# Tuning a minibinder against a universal stress protein

The target is a universal stress protein from Actinomycetota, or possibly one domain of it. Its binding site combines an exposed β-strand, neighbouring hydrophobic patches and several charged side chains.

Target sequence: MRIVVGFLRSPEGRAALDAAVAEARLRDAELLVVHSFRGGSRDDEADIVAYRDEFERLEQQLAQEGVRYALREFVRGNAPDEDLLQAARDEQADLIVIGIRRRSPVGKLVLGSNAQDILLQADCPVLAVKAPADRS

The starting minibinder, 90 residues long: HLYPGAYDVIMLERLNKNTLFLVEVEPVKEEGDEVLLRVSTYLMFIDKGLKQELVGEYEITLKKKDVVKSLQEILEKGKEIAEKALKEMQ

Co-folded model of the target and the binder:
């Protein structure tokens, strides 16, 4: 069993990652972590360093929790949802985990365009988790 | 929280070429080691611009530690609700 999740530094991305780790433990599944670089070898050194630092912390967490994982990096990166879908198809994922943000107070679930694309194109179930609402 | 850093969960699966179902699990109230969850099931029609139609809703109280392991059963119940609702529309 293989679960696919994006590695994003947003609150939504963190919520998705935490949920994917929990599901991987529960199902004894391999976690496929997908990261998209914007591209180019002369880009954002600070962003690359931050990504590597954060991913090292994730690796330590996964090792401590006994979660099997693999990393998929897209160097010429398309939109993150396109890369996530490509990885899910390539690896024959059994579950895709994404983060979403609840639109405020009408109570209706509103999906962003990236979430819509994943739902329409995924060949497996999608688990969407909501990050905490902002308190400010 | 259902997961670390998350407040509610949505589970989605394709029923057929033109239809998805969606199960939303929302914590309504937390007391001690228990949580009251609202479970809402929708049909979503791909060929009608992702129109959402609520087809079932119920509440259930679980211990917080049991929520993650119960999601599969909640999803399967949601699938049954969605399939029944789709048949009745046809």
């Amino acid at each position: 069993m293989r679960i696919v999740v994006g590695f994003l530094r947003s609150p939504e991305g963190r919520a998705a990652l935490d949920a994917a780790v929990a599901e991987a433990r529960l199902r004894d599944a391999e976690l496929l972590v997908v990261h998209s670089f914007r591209g180019g070898s002369r880009d954002d050194e600070a962003d690359i360093v931050a990504y590597r630092d954060e991913f090292e912390r994730l690796e330590q967490q996964l090792a401590q929790e006994g979660v099997r994982y693999a990393l998929r990096e897209f160097v010429r990166g398309n939109a993150p949802d396109e890369d996530l879908l490509q990885a899910a198809r390539d690896e024959q994922a059994d579950l895709i985990v994404i983060g979403i943000r609840r639109r405020s107070p009408v109570g209706k679930l509103v999906l962003g365009s990236n979430a819509q694309d994943i739902l329409l194109q995924a060949d497996c179930p999608v688990l969407a988790v909501k990050a905490p609402a902002d308190r400010s | 929280h259902l997961y670390p850093g998350a407040y509610d969960v949505i589970m989605l699966e394709r029923l057929n070429k033109n239809t998805l179902f969606l199960v939303e699990v929302e914590p309504v109230k937390e007391e001690g080691d228990e949580v009251l969850l609202r479970v809402s099931t929708y049909l979503m029609f791909i060929d009608k611009g992702l129109k959402q139609e609520l087809v079932g809703e119920y509440e259930i109280t679980l211990k917080k530690k049991d929520v993650v392991k119960s999601l599969q059963e909640i999803l399967e119940k949601g699938k049954e609700i969605a399939e029944k609702a789709l048949k009745e529309m046809q």

The binder's first strand pairs with the target strand through backbone hydrogen bonds to target Val126 and Ala128. On one side lies a target helix carrying Ala19, Glu23 and Arg27, and on the other are target Leu109, Leu119 and Leu120.

All structures and effects on binding described here are computed, and none has been measured. Each candidate is made from the best design so far, called the template, and is compared with it.

## The first strand and the flanking loops

The first candidate has aspartate in place of Arg14, which is predicted to be harmful. In the template, this arginine hydrogen-bonds to the backbone of target Leu120. Aspartate is shorter and cannot donate such a bond, a plausible explanation, although the candidate cannot be placed reliably on the target.

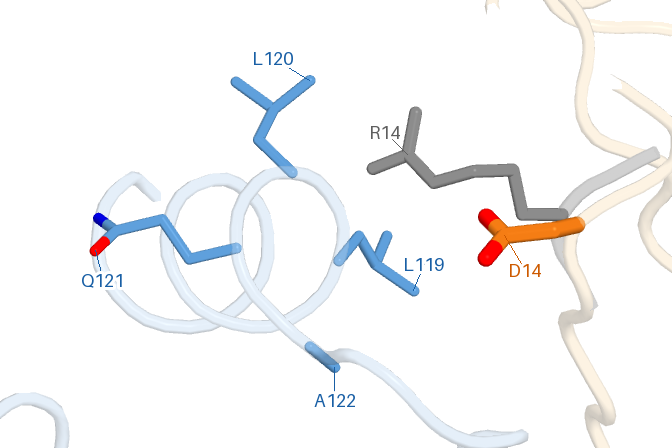
Aspartate in place of Arg14 is laid onto the template's pose near target Leu120, with the old side chain gray, the new one orange and target residues blue. In every panel, a dashed line is a polar contact in that particular model; the description keeps to bonds found in a majority of the models.

With glycine in place of Ala6 and phenylalanine in place of Leu50, the modelled interaction gets weaker. Ala6, in a loop, only grazes target Val129 and Lys130, while Leu50, in the fourth strand, rests against target Gln116. The new arrangement is uncertain, so either a looser loop or a bulky ring could be responsible.

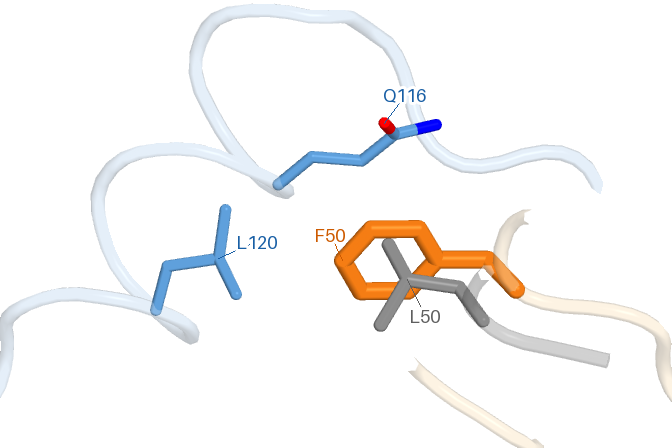
Phenylalanine in place of Leu50 is shown with target Gln116 and Leu120.

Arginine in place of Tyr3 is expected to reduce affinity. From its loop, the tyrosine lies against target Ala19, Ala22, Glu23 and Val129, and hydrogen-bonds to that glutamate. Arginine could in principle pair with the acid, but no dependable binding mode emerges. Its charged tip may suit this largely nonpolar patch poorly.

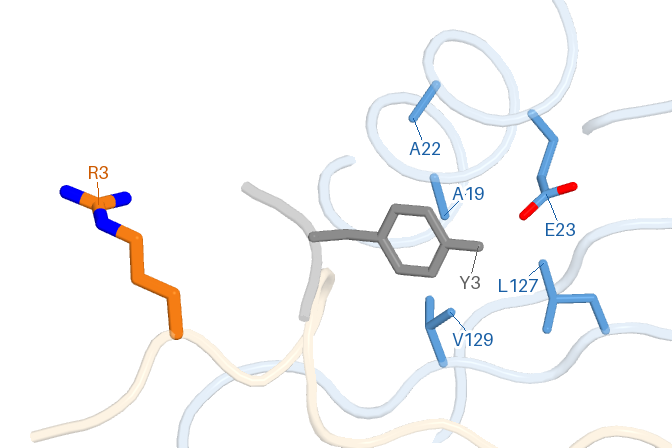
Arginine in place of Tyr3 is overlaid on the template's pose beside target Ala19, Ala22, Glu23 and Val129.

## The sheet face and the edges of the site

Methionine in place of Leu20, together with arginine in place of Glu26, leaves predicted affinity about the same. Both sit in the second strand. Methionine reaches target Leu119 more fully than leucine does, but the arginine lies near the like charge of target Arg103, and binder Tyr7 loses its backbone hydrogen bond to target Lys130. Gains and losses may cancel, and the template stays.

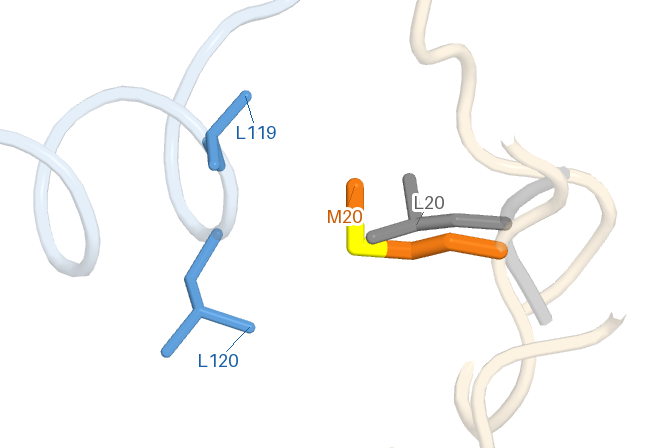
Methionine in place of Leu20 appears beside target Leu119 and Leu120.

Isoleucine in place of Val68 is predicted to be harmless, though no improvement. Both residues, in the binder's helix, merely brush target Glu23 and Leu26, so the extra carbon appears to add no useful packing.

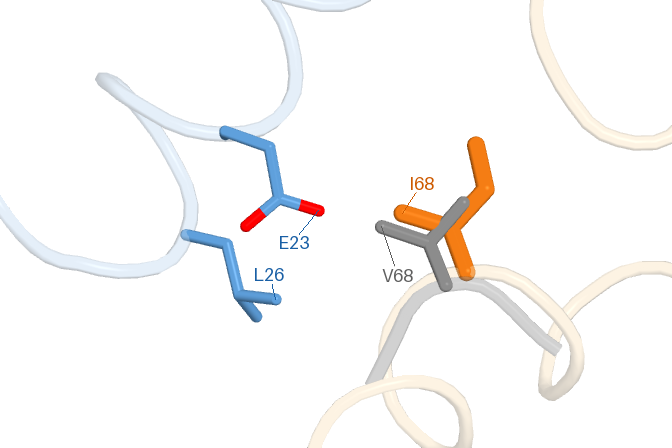
Isoleucine in place of Val68 is shown with target Glu23 and Leu26.

Serine in place of Ala6 and proline in place of Ile46 make little difference to the modelled interaction. Residue 6 remains marginal, and proline preserves its loop's contact with target Leu120. Binder Tyr7 again loses its backbone bond, which suggests that this bond is dispensable. Neither mutation is kept.

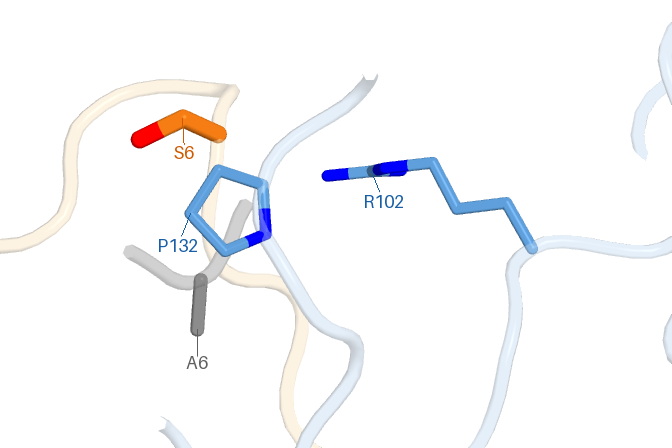
Serine in place of Ala6 is shown near target Arg102 and Pro132, with the template laid onto the new pose.

## Position 14 and the N-terminal loop

The candidate with leucine in place of Arg14 is expected to be a weaker binder. Its position on the target is unresolved, but a leucine side chain cannot hydrogen-bond to the backbone of target Leu120. Since an acidic and a hydrophobic replacement both fall behind, arginine's long reach and hydrogen-bond donors probably matter.

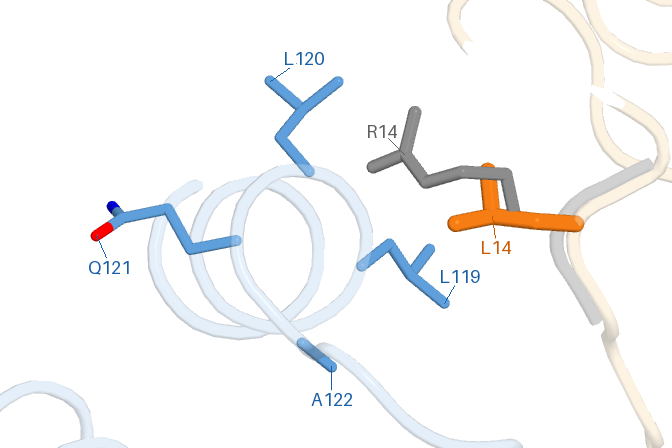
Leucine in place of Arg14 is laid onto the template's pose near target Leu119 through Ala122.

With glutamine in place of Tyr3 and aspartate in place of Glu26, predicted affinity is essentially unchanged. Glutamine holds none of the tyrosine's contacts steadily, and binder Tyr7 loses its backbone bond. Aspartate, however, forms a salt bridge with target Lys130, where Glu26 had no lasting partner. That bridge may offset the losses, but neither mutation is tested alone, and neither is carried forward.

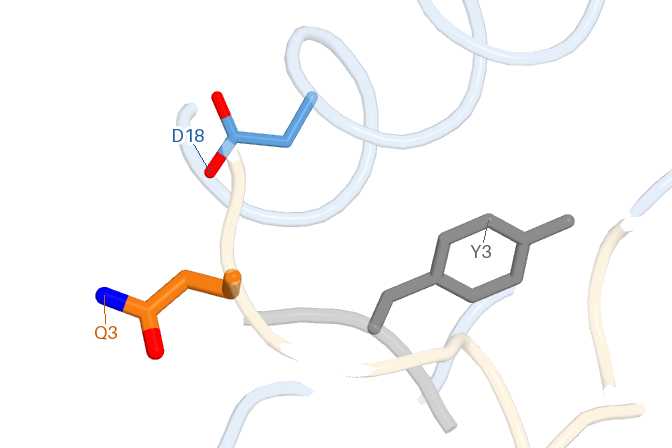
Glutamine in place of Tyr3 is shown near target Asp18, with the template laid onto the new pose.

Leucine in place of Tyr3, combined with glutamate in place of Gln52, is predicted to be very harmful. Leucine lacks the ring and hydroxyl that tyrosine presents to the target helix. Gln52, in the fourth strand, lightly touches target Leu109, where a charge may be unwelcome. Without a trustworthy model of this complex, the contacts cannot apportion the large drop.

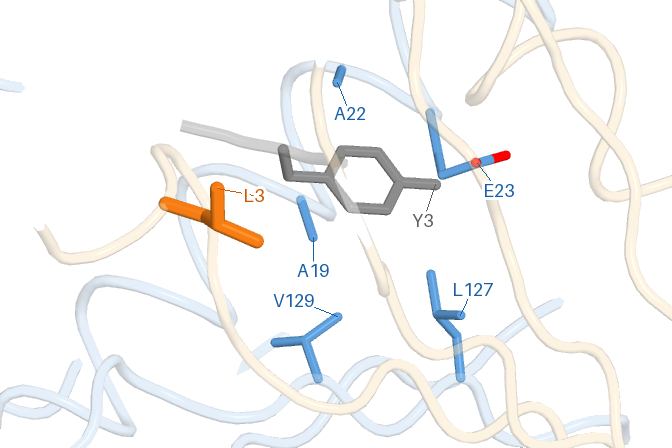
Leucine in place of Tyr3 is overlaid on the template's pose among target Ala19, Ala22, Glu23 and Val129.

Valine in place of Pro4 lowers predicted affinity. The proline sits against target Asp18 and, by restricting the backbone, may help position binder Tyr3. Valine would relax that restraint, though how this candidate docks is unclear. The starting design remains the template.

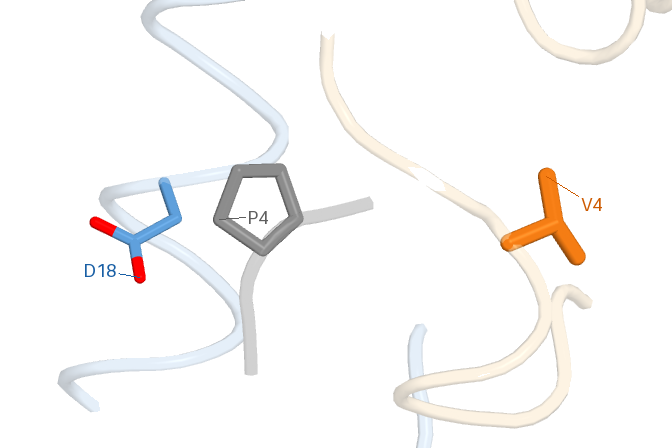
Valine in place of Pro4 is laid onto the template's pose beside target Asp18.

## The binder's helix

Valine in place of Phe21 and phenylalanine in place of Gln72 are expected to enhance affinity greatly. Position 21, in the second strand, has no stable target contact before or after. In the helix, Gln72 has none either, but Phe72 nestles against target Met1, Arg27 and Leu95, whose aliphatic portions suit an aromatic ring.

Binder Leu75 also gains contact with target Pro125. Meanwhile, binder Pro4 leaves target Asp18, and binder Tyr7 and Asp8 lose their backbone bonds to target Lys130. The new helix packing is a likely source of the gain, but an indirect contribution from Val21 cannot be excluded. Both mutations enter the template.

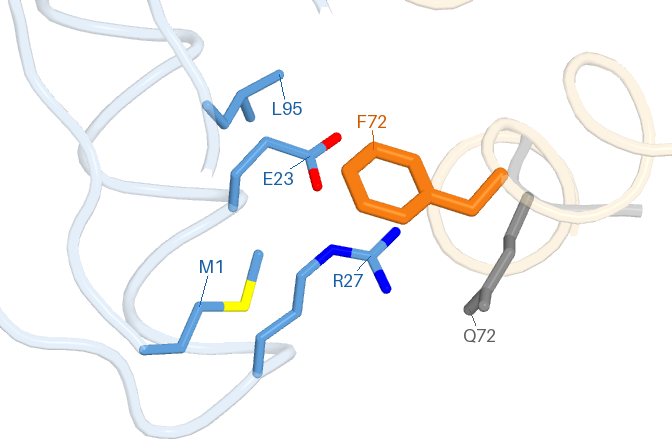
Phenylalanine in place of Gln72 is shown with target Met1, Glu23, Arg27 and Leu95.

With histidine in place of Leu71, the modelled interaction gets stronger. Leucine only skims target Glu23, whereas histidine hydrogen-bonds to it, apparently giving the carboxylate a more suitable polar neighbour. Binder Met11 also regains its packing against target Leu127. This candidate becomes the template.

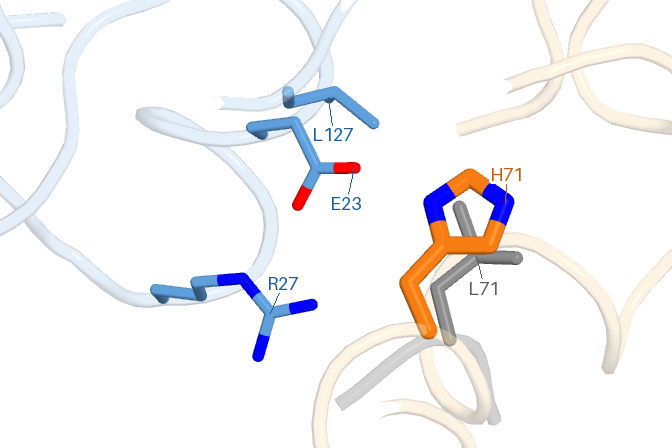
Histidine in place of Leu71 appears with target Glu23, Arg27 and Leu127.

## The paired strands and their surroundings

Glycine in place of Leu12 is predicted to be helpful. The leucine's contact with target Leu119 disappears, but the first strand keeps its backbone bond to target Val126. Binder Leu20 and Leu22 now settle against target Leu119, and binder Ile10 reaches target Ile100. Glycine is usually unfavorable in a strand, yet here removing a side chain seems to let its neighbours fit more closely. Gly12 is carried forward.

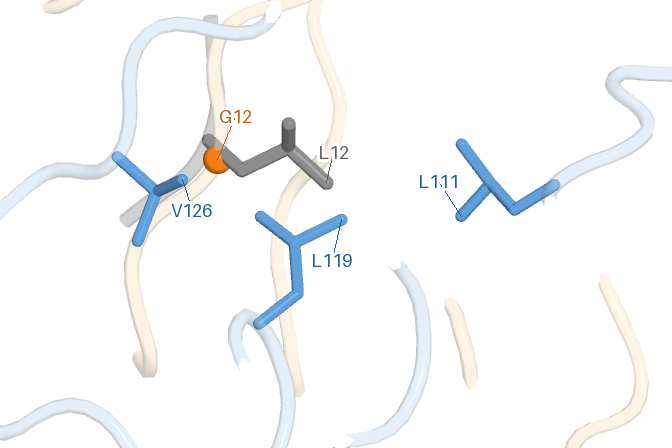
Glycine in place of Leu12 is shown with target Leu111, Leu119 and Val126.

Glutamate in place of Asp8 has no clear effect on predicted affinity. In the template, this loop aspartate forms salt bridges with target Arg102 and Lys130. Glutamate keeps the first and still touches the lysine, while binder Val9 and Ile10 lose contact with target Val129 and Lys130, respectively. These losses appear to cost little, and Asp8 stays.

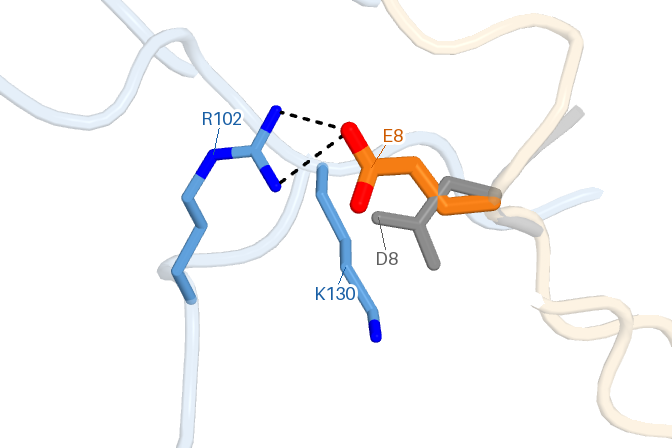
Glutamate in place of Asp8 is shown with target Arg102 and Lys130.

Isoleucine in place of Gly12 and asparagine in place of Arg14 are expected to give a weaker binder. Isoleucine keeps the backbone bond and contacts target Leu119, but binder Leu22 loses that same partner, and binder Ile10 loses target Ile100. Asparagine gives up the hydrogen bond to target Leu120 and scarcely reaches target Leu119 and Ala122. Both changes echo earlier comparisons, so either or both may be responsible.

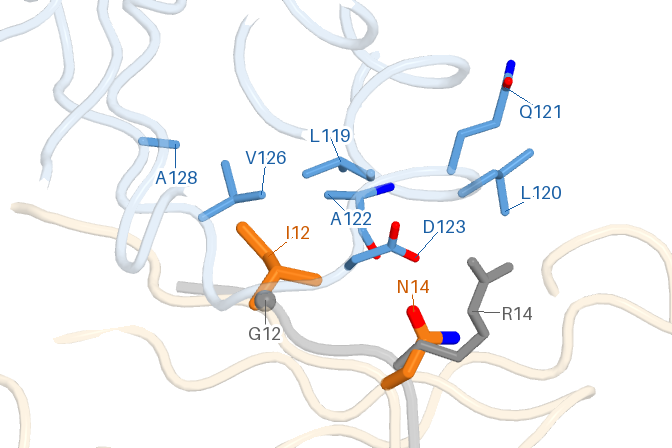
Isoleucine in place of Gly12 and asparagine in place of Arg14 appear with target Leu119, Leu120, Ala122 and Val126.

Methionine in place of Phe72 is predicted to be harmless. It retains contact with target Leu95 but not with target Met1 or Arg27, suggesting that hydrophobic contact with the leucine matters more than aromaticity. With no gain, the template keeps phenylalanine.

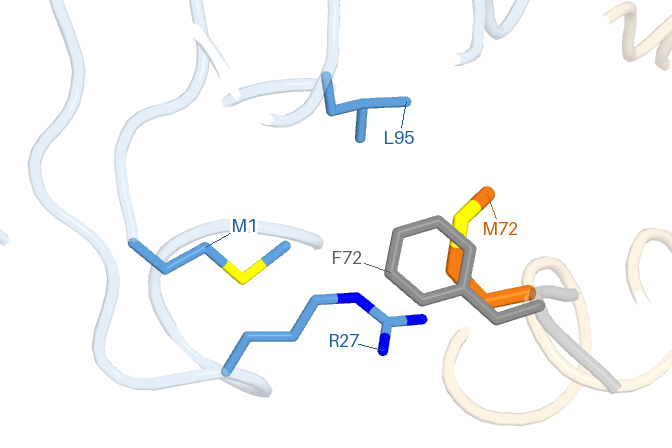
Methionine in place of Phe72 is shown with target Met1, Arg27 and Leu95.

With isoleucine in place of Val9 and methionine in place of Leu22, the modelled interaction is about as strong as before. Isoleucine covers target Leu127 and Val129 as valine does, while methionine keeps target Leu109 but loses target Leu119. Binder Arg14 gains a hydrogen bond to the backbone of target Ala122, and binder Leu50 parts from target Gln116. The exchanges seem to balance, and the template stays.

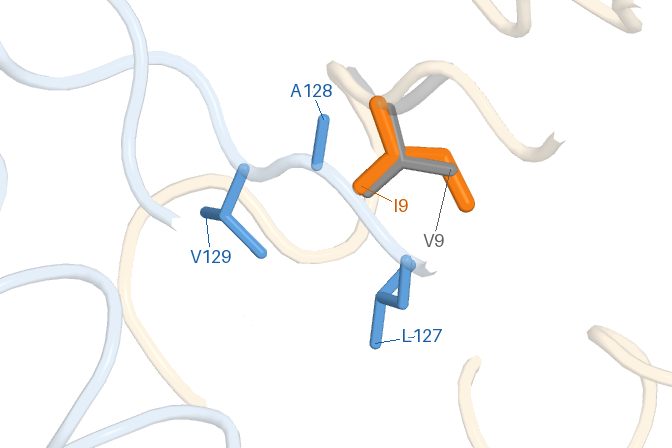
Isoleucine in place of Val9 appears beside target Leu127, Ala128 and Val129.

## The whole interface

The best design carries Gly12, Val21, His71 and Phe72, and is expected to be a far stronger binder than the starting design.

Its sequence: HLYPGAYDVIMGERLNKNTLVLVEVEPVKEEGDEVLLRVSTYLMFIDKGLKQELVGEYEITLKKKDVVKSHFEILEKGKEIAEKALKEMQ

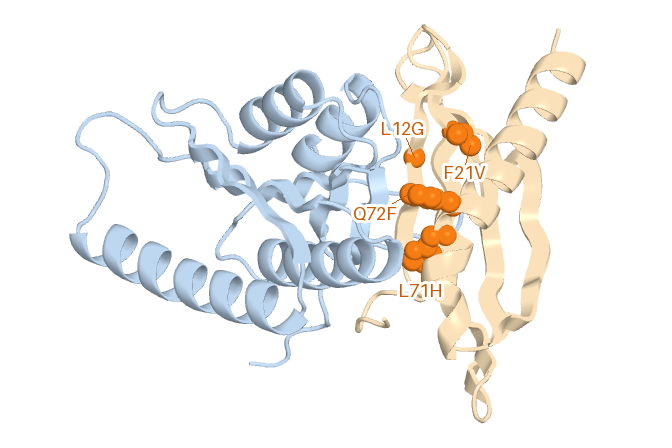
The final complex shows the target in pale blue and the binder in pale orange, with side chains that differ from the start as orange spheres.

The predictions favor a binder strand that pairs with target Val126 and Ala128, supported by hydrophobic side chains at binder positions 9, 10 and 11. Glycine at position 12 seems to leave room for the leucines at 20 and 22 to cover target Leu119. On the binder's helix, the preferred pattern is a hydrogen-bonding residue at 71 facing target Glu23, and a sizeable hydrophobic one, phenylalanine or methionine, at 72 against target Leu95.

Around this core, the models favor arginine at binder position 14 for the backbone of target Leu120, an acidic residue at 8 near target Arg102 and Lys130, and the binder's Tyr3 and Pro4, although those two are varied only in the starting design. They argue against bulky side chains at 12, shorter replacements for Arg14, and giving up Tyr3 without a compensating contact.